Biochemist: The target is a PaaX-like C-terminal domain-containing protein from the Patescibacteria group.

Target sequence: MKLLKKKLLFCLDLGVEPEYQSYEFLYLRLSEYEPGSVRDAAVRLEKAGLIDKIVRNNQSYFRLTGLGREQLAKKAGLWDRIWRLVIVNDSQGQSRMLSSGLRSLGYKRVTRGVYVTPFKVSEQTKQLFLDHKWQNMAQIIESRRLIMSDDQQWARRLWGLEIQAQKYADFVNFSERLLKMGRKNFSLLKQSKGGFKTALDKYFSLIVSDPGLPRKLLPPDWQAEEAKELFNRLMVLAKTAGI

Starting minibinder: SQEEEEDMEMMRGLMKILRKLMERLRENPDDEFARRKAKTVIVVALENAEEMGDEEKIAELEAIKAEVQ

Backbone model:
Amino acid sequence: MKLLKKKLLFCLDLGVEPEYQSYEFLYLRLSEYEPGSVRDAAVRLEKAGLIDKIVRNNQSYFRLTGLGREQLAKKAGLWDRIWRLVIVNDSQGQSRMLSSGLRSLGYKRVTRGVYVTPFKVSEQTKQLFLDHKWQNMAQIIESRRLIMSDDQQWARRLWGLEIQAQKYADFVNFSERLLKMGRKNFSLLKQSKGGFKTALDKYFSLIVSDPGLPRKLLPPDWQAEEAKELFNRLMVLAKTAGI
Amino acid sequence: SQEEEEDMEMMRGLMKILRKLMERLRENPDDEFARRKAKTVIVVALENAEEMGDEEKIAELEAIKAEVQ
Repeated sequence: MKLLKKKLLFCLDLGVEPEYQSYEFLYLRLSEYEPGSVRDAAVRLEKAGLIDKIVRNNQSYFRLTGLGREQLAKKAGLWDRIWRLVIVNDSQGQSRMLSSGLRSLGYKRVTRGVYVTPFKVSEQTKQLFLDHKWQNMAQIIESRRLIMSDDQQWARRLWGLEIQAQKYADFVNFSERLLKMGRKNFSLLKQSKGGFKTALDKYFSLIVSDPGLPRKLLPPDWQAEEAKELFNRLMVLAKTAGI
Repeated sequence: SQEEEEDMEMMRGLMKILRKLMERLRENPDDEFARRKAKTVIVVALENAEEMGDEEKIAELEAIKAEVQ
């Protein structure tokens, strides 16, 4: 899923009250994007069934559907201990489109022409290749075993999980301090529109860079759930402060 | 007293949001949006009420928390 669409779904999940949110709500929180791009993303997400639209007084309002919430909460289930490898012979110069398609399915590039994922996406990968007529350029291999490293070490290296875990820890510390400050000085909080935008941008960076790997592949100090809970509390404070 | 005014303003805003969510939830007990958001607002509101020492508000919020469960 493209970055803007992912951020838009998250913006709708941030809504405390009301459930349906306007384009103005989205533009304010996605201000680094052109309004036209935000509108196009909303249209595409609605077509995909991930958000709903209602129209009131000739204005559009949006909320997450159940499918949209599932997309945001998407966790890899129990890992089946299978690595899926794609080996590509890209003599035709298709690598940008193929790489983009594989990345959207959760593959990580190991090296040129070699991609890997722990996700159960072999059928979706096959369909991607059939849809683009790439079946003669690529092979999908399932393997249960690594020889030169264990699964956790390989995942850590490929997805930079130690760096990501540190980013979560830093955000948790930042969010705890901001929450404490906001409770002690509500007037200052109300004037801190930039501080909440900074928190939103930091959290967006985290969710974008989080690969969503199965728990067995994650480091033990993975604070994604704690970061999410603290961020939800920050958004309640932002709502009360009129931000 | 400025601190007290700020605490009361924050509590008023939190309770306004919570009331709207609870109206939704009472009308439709299967409203997962209202239930989920009400739980988060209750956490924040209880922290504020405890800091204020507002025992009546704490009791009110604990009752609402029990209803949402």

Structural biologist: The structures and binding outcomes here are all predictions, so experiments might show something different.

Biochemist: Would you estimate that histidine in place of the binder's Arg24 strengthens, weakens or preserves binding?

Structural biologist: Weakens, by this estimate. Arg24, on helix 1, forms a salt bridge with target Glu19. The mutant cannot be placed reliably, but a shorter, mostly neutral histidine probably loses that pairing.

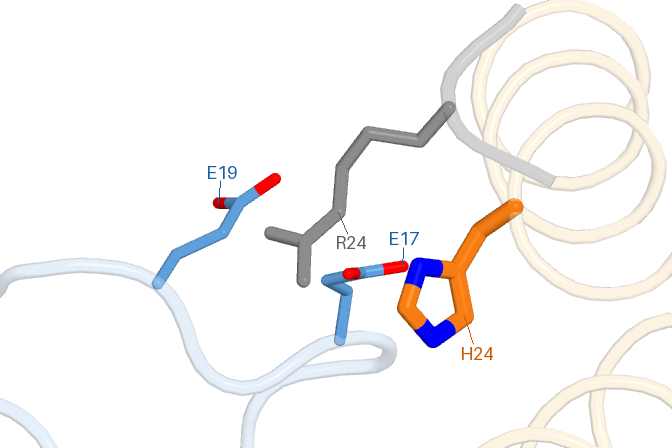
Histidine (orange) in place of Arg24 (gray), with target Glu17 and Glu19 (blue). Only one of the repeated predictions is pictured each time, with dashes for its possible hydrogen bonds; the description keeps to bonds found in a majority of the models.

Biochemist: Would glutamine in place of Gly13 improve the working design?

Structural biologist: No, a predicted setback, with no dependable binding arrangement. Gly13, on helix 1, just grazes target Thr240, so there may be little room for a side chain.

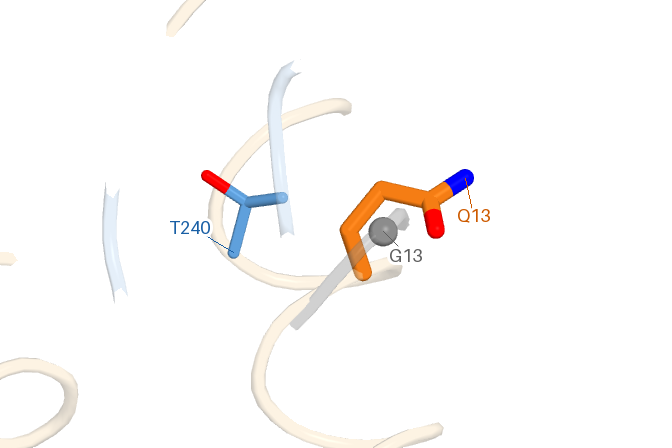
Glutamine in place of Gly13, with target Thr240.

Biochemist: Would glutamate in place of Phe33, with arginine in place of Lys37, change binding?

Structural biologist: Yes, it is predicted to weaken. On helix 2, Phe33 rests against target Val16 and Glu19, while Lys37 hydrogen-bonds to the target backbone at Asp13 and Gly15. The new geometry is uncertain. Glutamate might be repelled by this acidic patch, but either mutation could be responsible.

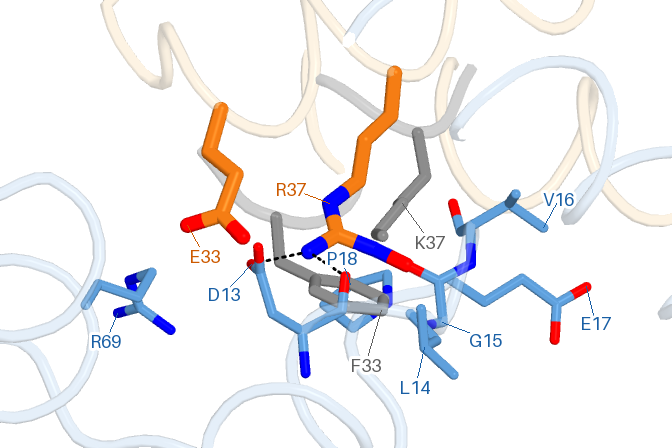
Glutamate in place of Phe33 and arginine in place of Lys37, with target Asp13, Gly15 and Val16.

Biochemist: What is your estimate for tyrosine in place of Arg24?

Structural biologist: Weaker predicted binding, and no trustworthy placement. Like histidine, tyrosine lacks arginine's dependable positive charge, suggesting that the pairing with target Glu19 matters.

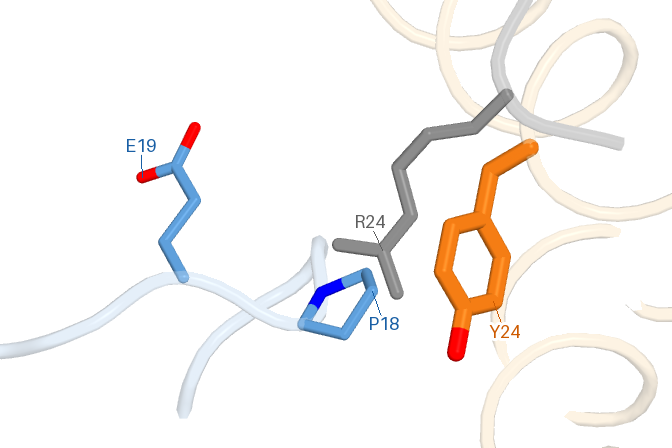
Tyrosine in place of Arg24, with target Pro18 and Glu19.

Biochemist: Would isoleucine in place of Leu21, plus alanine in place of Glu51, be an improvement?

Structural biologist: No, a computed setback. Position 21, on helix 1, shifts from target Glu17 to Val16, and position 51, on helix 2, loses its glancing contact with target Arg183 and Lys184. Target Glu19 also trades its salt bridge with binder Arg24 for one with Lys20, and loses contact with binder Phe33. That rearrangement may be the cost.

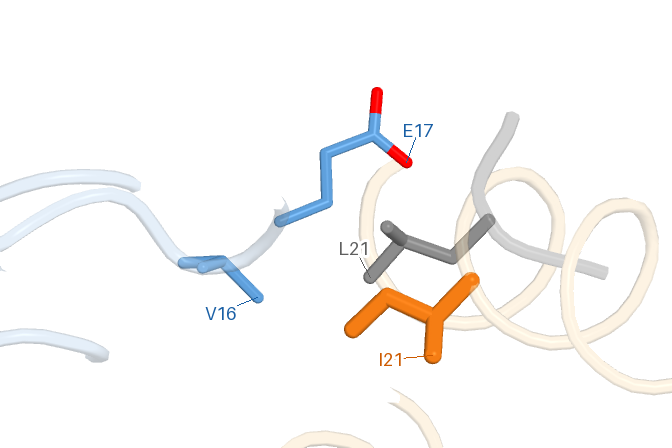
Isoleucine in place of Leu21, with target Val16 and Glu17.

Biochemist: Would a design with leucine in place of Met10 and aspartate in place of Arg36 bind any differently?

Structural biologist: Yes, more strongly in the prediction, so it becomes the working design. On helix 1, Met10 lies against target Phe186, whereas leucine also reaches target Arg183, Leu237 and Thr240. On helix 2, aspartate makes no steady contact, giving up a salt bridge to target Asp13 but removing a positive charge near target Arg69. Better packing, less repulsion or both could explain the gain.

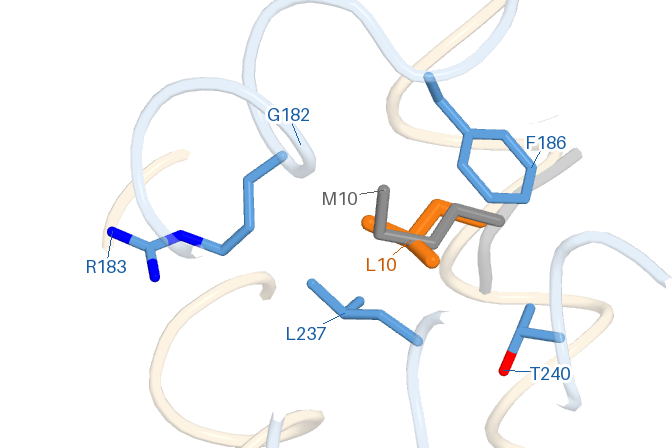
Leucine in place of Met10, with target Arg183, Phe186, Leu237 and Thr240.

Biochemist: Does asparagine in place of Lys20, with phenylalanine in place of Val44, strengthen, weaken or preserve binding?

Structural biologist: Weakens it greatly, by this estimate, leaving no reliable complex. Lys20 lies against target Glu17, and Val44, on helix 2, nestles against target Arg233 and Val236. An aromatic ring may be too bulky there, though losing the lysine could also hurt.

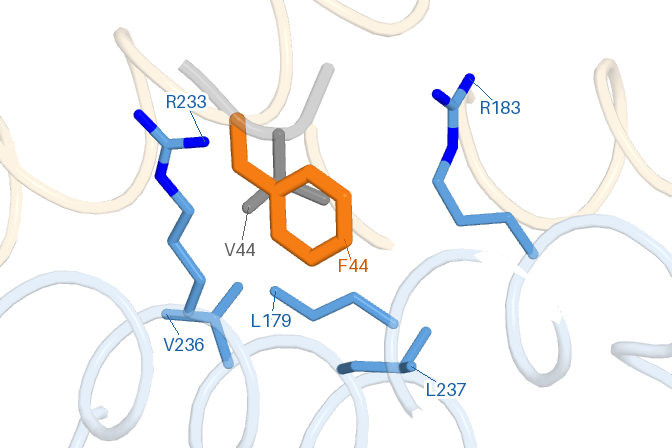
Phenylalanine in place of Val44, with target Arg233, Val236 and Leu237.

Biochemist: Would arginine in place of Lys20 and asparagine in place of Thr40 improve the working design?

Structural biologist: No, a predicted setback. Arginine adds a salt bridge to target Glu17. However, Thr40, on helix 2, fits against target Asn232, Arg233 and Val236, and asparagine keeps only Asn232. The lost packing plausibly outweighs the new charge pair.

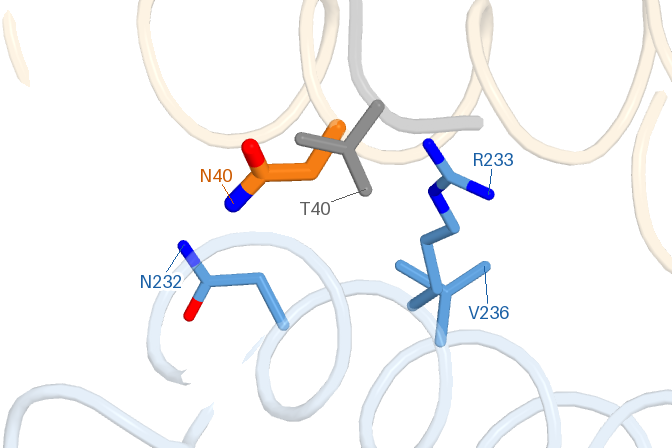
Asparagine in place of Thr40, with target Asn232, Arg233 and Val236.

Biochemist: Would aspartate in place of Glu6, with arginine in place of Phe33, alter binding?

Structural biologist: Yes, it is expected to strengthen, and both are kept. Aspartate, early in helix 1, retains the hydrogen bonds to target Phe186 and Ser187 and adds packing there. Arg33 trades phenylalanine's packing for hydrogen bonds to the target backbone at Asp13 and Gly15, a salt bridge with Asp13 and contact with Arg69. This acidic patch may favor arginine over the earlier glutamate, although neither appears alone.

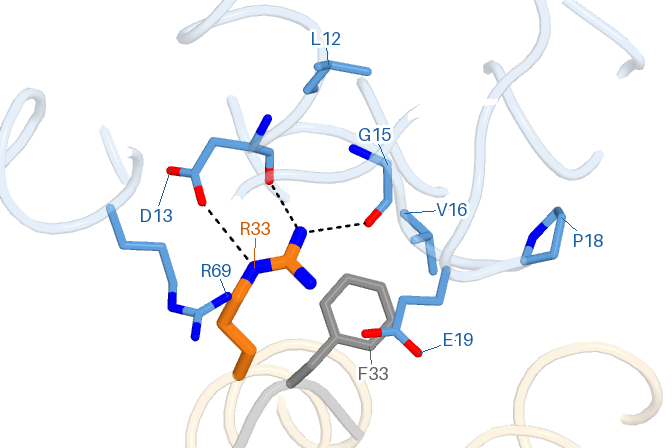
Arginine in place of Phe33, with target Asp13, Gly15 and Arg69.

Biochemist: What is your estimate for glycine in place of Asp30 and glutamine in place of Glu47?

Structural biologist: Stronger predicted binding, so both carry forward. Position 30, in the binder's loop, has no steady target contact either way. Position 47, on helix 2, exchanges salt bridges with target Arg183 and Arg233 for a hydrogen bond to Arg183. These contacts don't explain the gain.

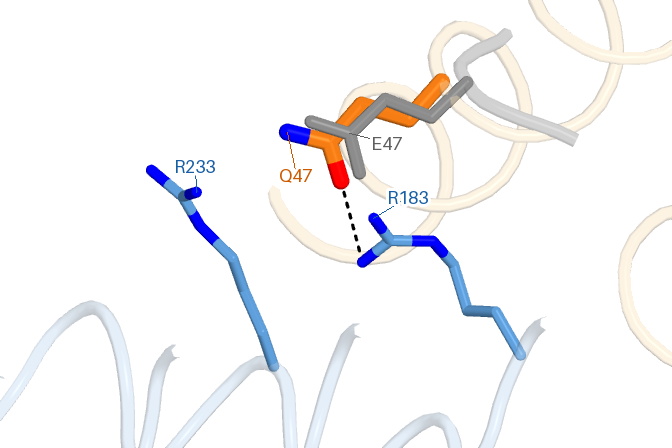
Glutamine in place of Glu47, with target Arg183 and Arg233.

Biochemist: Would alanine in place of Asn48 improve the working design?

Structural biologist: Yes, a predicted improvement, and it stays. Asn48 has no lasting contact, and alanine only brushes target Arg183. But binder Val44 now reaches target Leu237, which binder Leu10 releases, and binder Gln47 and Glu51 settle against Arg183. Small, helix-favoring alanine may let helix 2 sit more snugly.

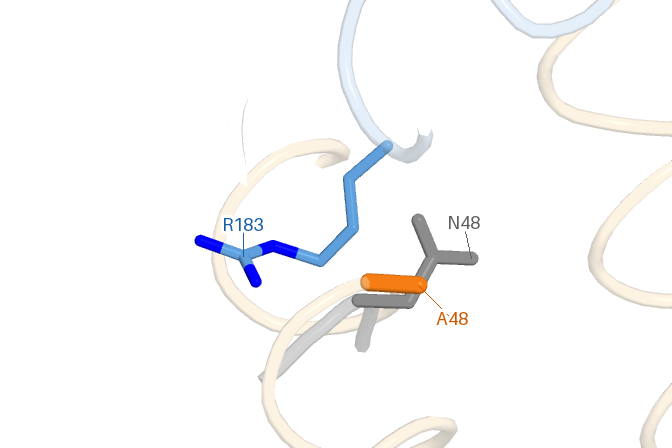
Alanine in place of Asn48, with target Arg183.

Biochemist: Would a design with isoleucine in place of both Thr40 and Val41 bind differently?

Structural biologist: Yes, far more weakly, as modelled. Position 40 keeps its partners, and position 41 adds target Val16 to Val236, so the contacts offer no clear explanation. Binder Ile17 and Glu51 lose packing against target Lys239 and Arg183 respectively, hinting that the extra bulk shifts the helices.

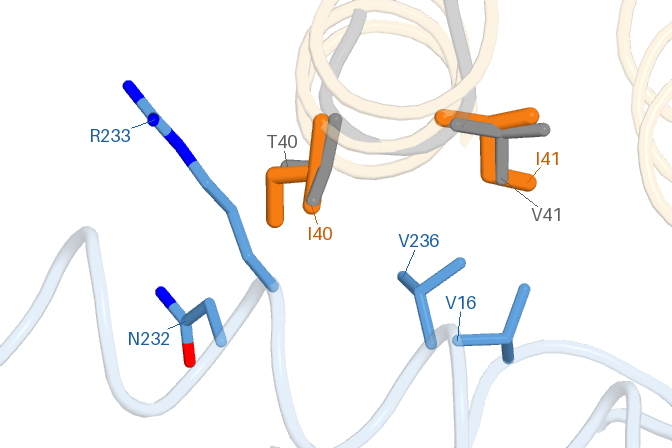
Isoleucine in place of Thr40 and Val41, with target Val16, Asn232, Arg233 and Val236.

Biochemist: Does tyrosine in place of Gln2, with threonine in place of Val44, strengthen, weaken or preserve binding?

Structural biologist: Weakens it sharply, by this estimate, with no convincing placement. Gln2, near the start of helix 1, hydrogen-bonds to target Ser187, and Val44 sits against target Arg233, Val236 and Leu237. Threonine would bring a hydroxyl into that largely nonpolar contact, though tyrosine may share the blame.

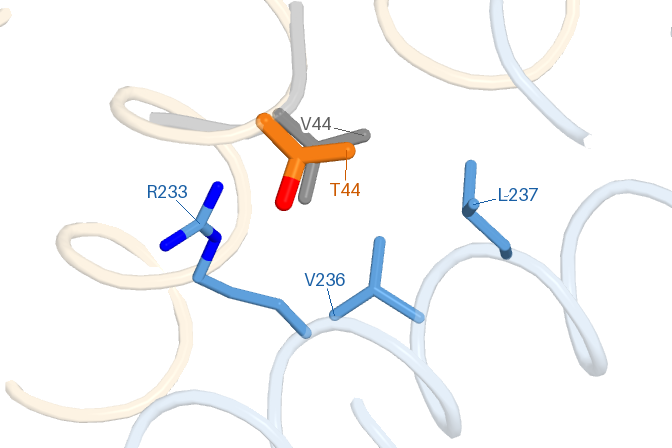
Threonine in place of Val44, with target Arg233, Val236 and Leu237.

Biochemist: Would histidine in place of Leu14 be an improvement?

Structural biologist: No, a large predicted setback, and the bound arrangement is unresolved. Leu14, on helix 1, only skims target Val236 and Thr240. Perhaps it supports the binder's own core, where a polar ring would fit poorly.

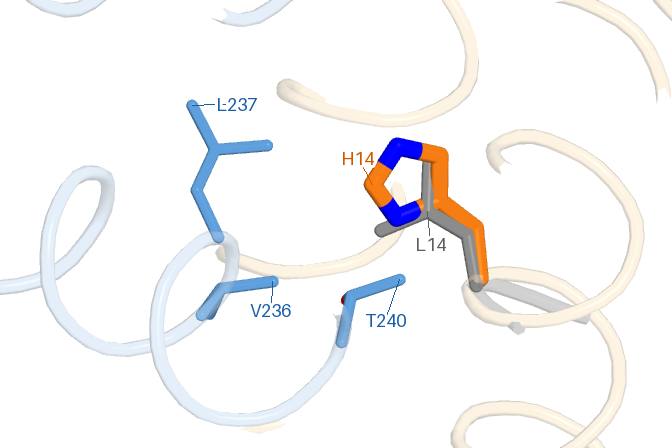
Histidine in place of Leu14, overlaid on the working design's pose, with target Val236, Leu237 and Thr240.

Biochemist: Would arginine back in place of Asp36 change binding?

Structural biologist: Yes, it is computed to be far weaker. Neither residue contacts the target steadily, so the reason is unclear. Arginine may crowd positive charge near binder Arg33 and target Arg69.

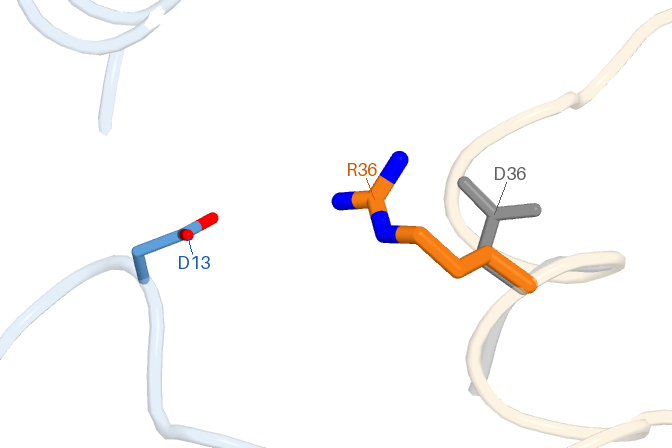
Arginine in place of Asp36, with target Asp13.

Biochemist: Which design comes out best?

Structural biologist: The working design with Asp6, Leu10, Gly30, Arg33, Asp36, Gln47 and Ala48. It is predicted to bind far better than the start, with a confidently modelled interface.

Its sequence: SQEEEDDMELMRGLMKILRKLMERLRENPGDERARDKAKTVIVVALQAAEEMGDEEKIAELEAIKAEVQ

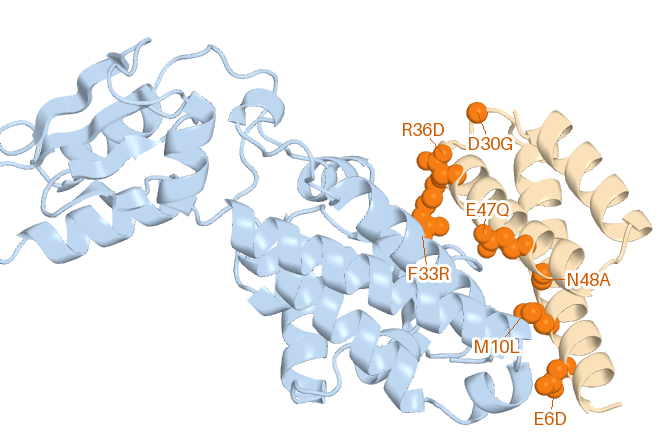
The final complex, with the target pale blue, the binder pale orange and the mutated side chains as orange spheres.

Biochemist: What does this target want from a binder?

Structural biologist: The predictions favor compact side chains, binder Thr40, Val41 and Val44, against the target helix around Val236, with a small alanine at 48. Binder Asp6 and Leu10 supply hydrogen bonding and nonpolar packing around target Phe186 and Ser187, and binder Gln47 meets target Arg183. Positive side chains at binder 24, 33 and 37 suit the target's acidic stretch from Asp13 to Glu19.

They disfavor arginine at binder 36, histidine at 14, glutamine at 13, and histidine or tyrosine at 24. Extra bulk at 40, 41 or 44 and polarity at 44 also look unfavorable, though that evidence comes only from paired mutations.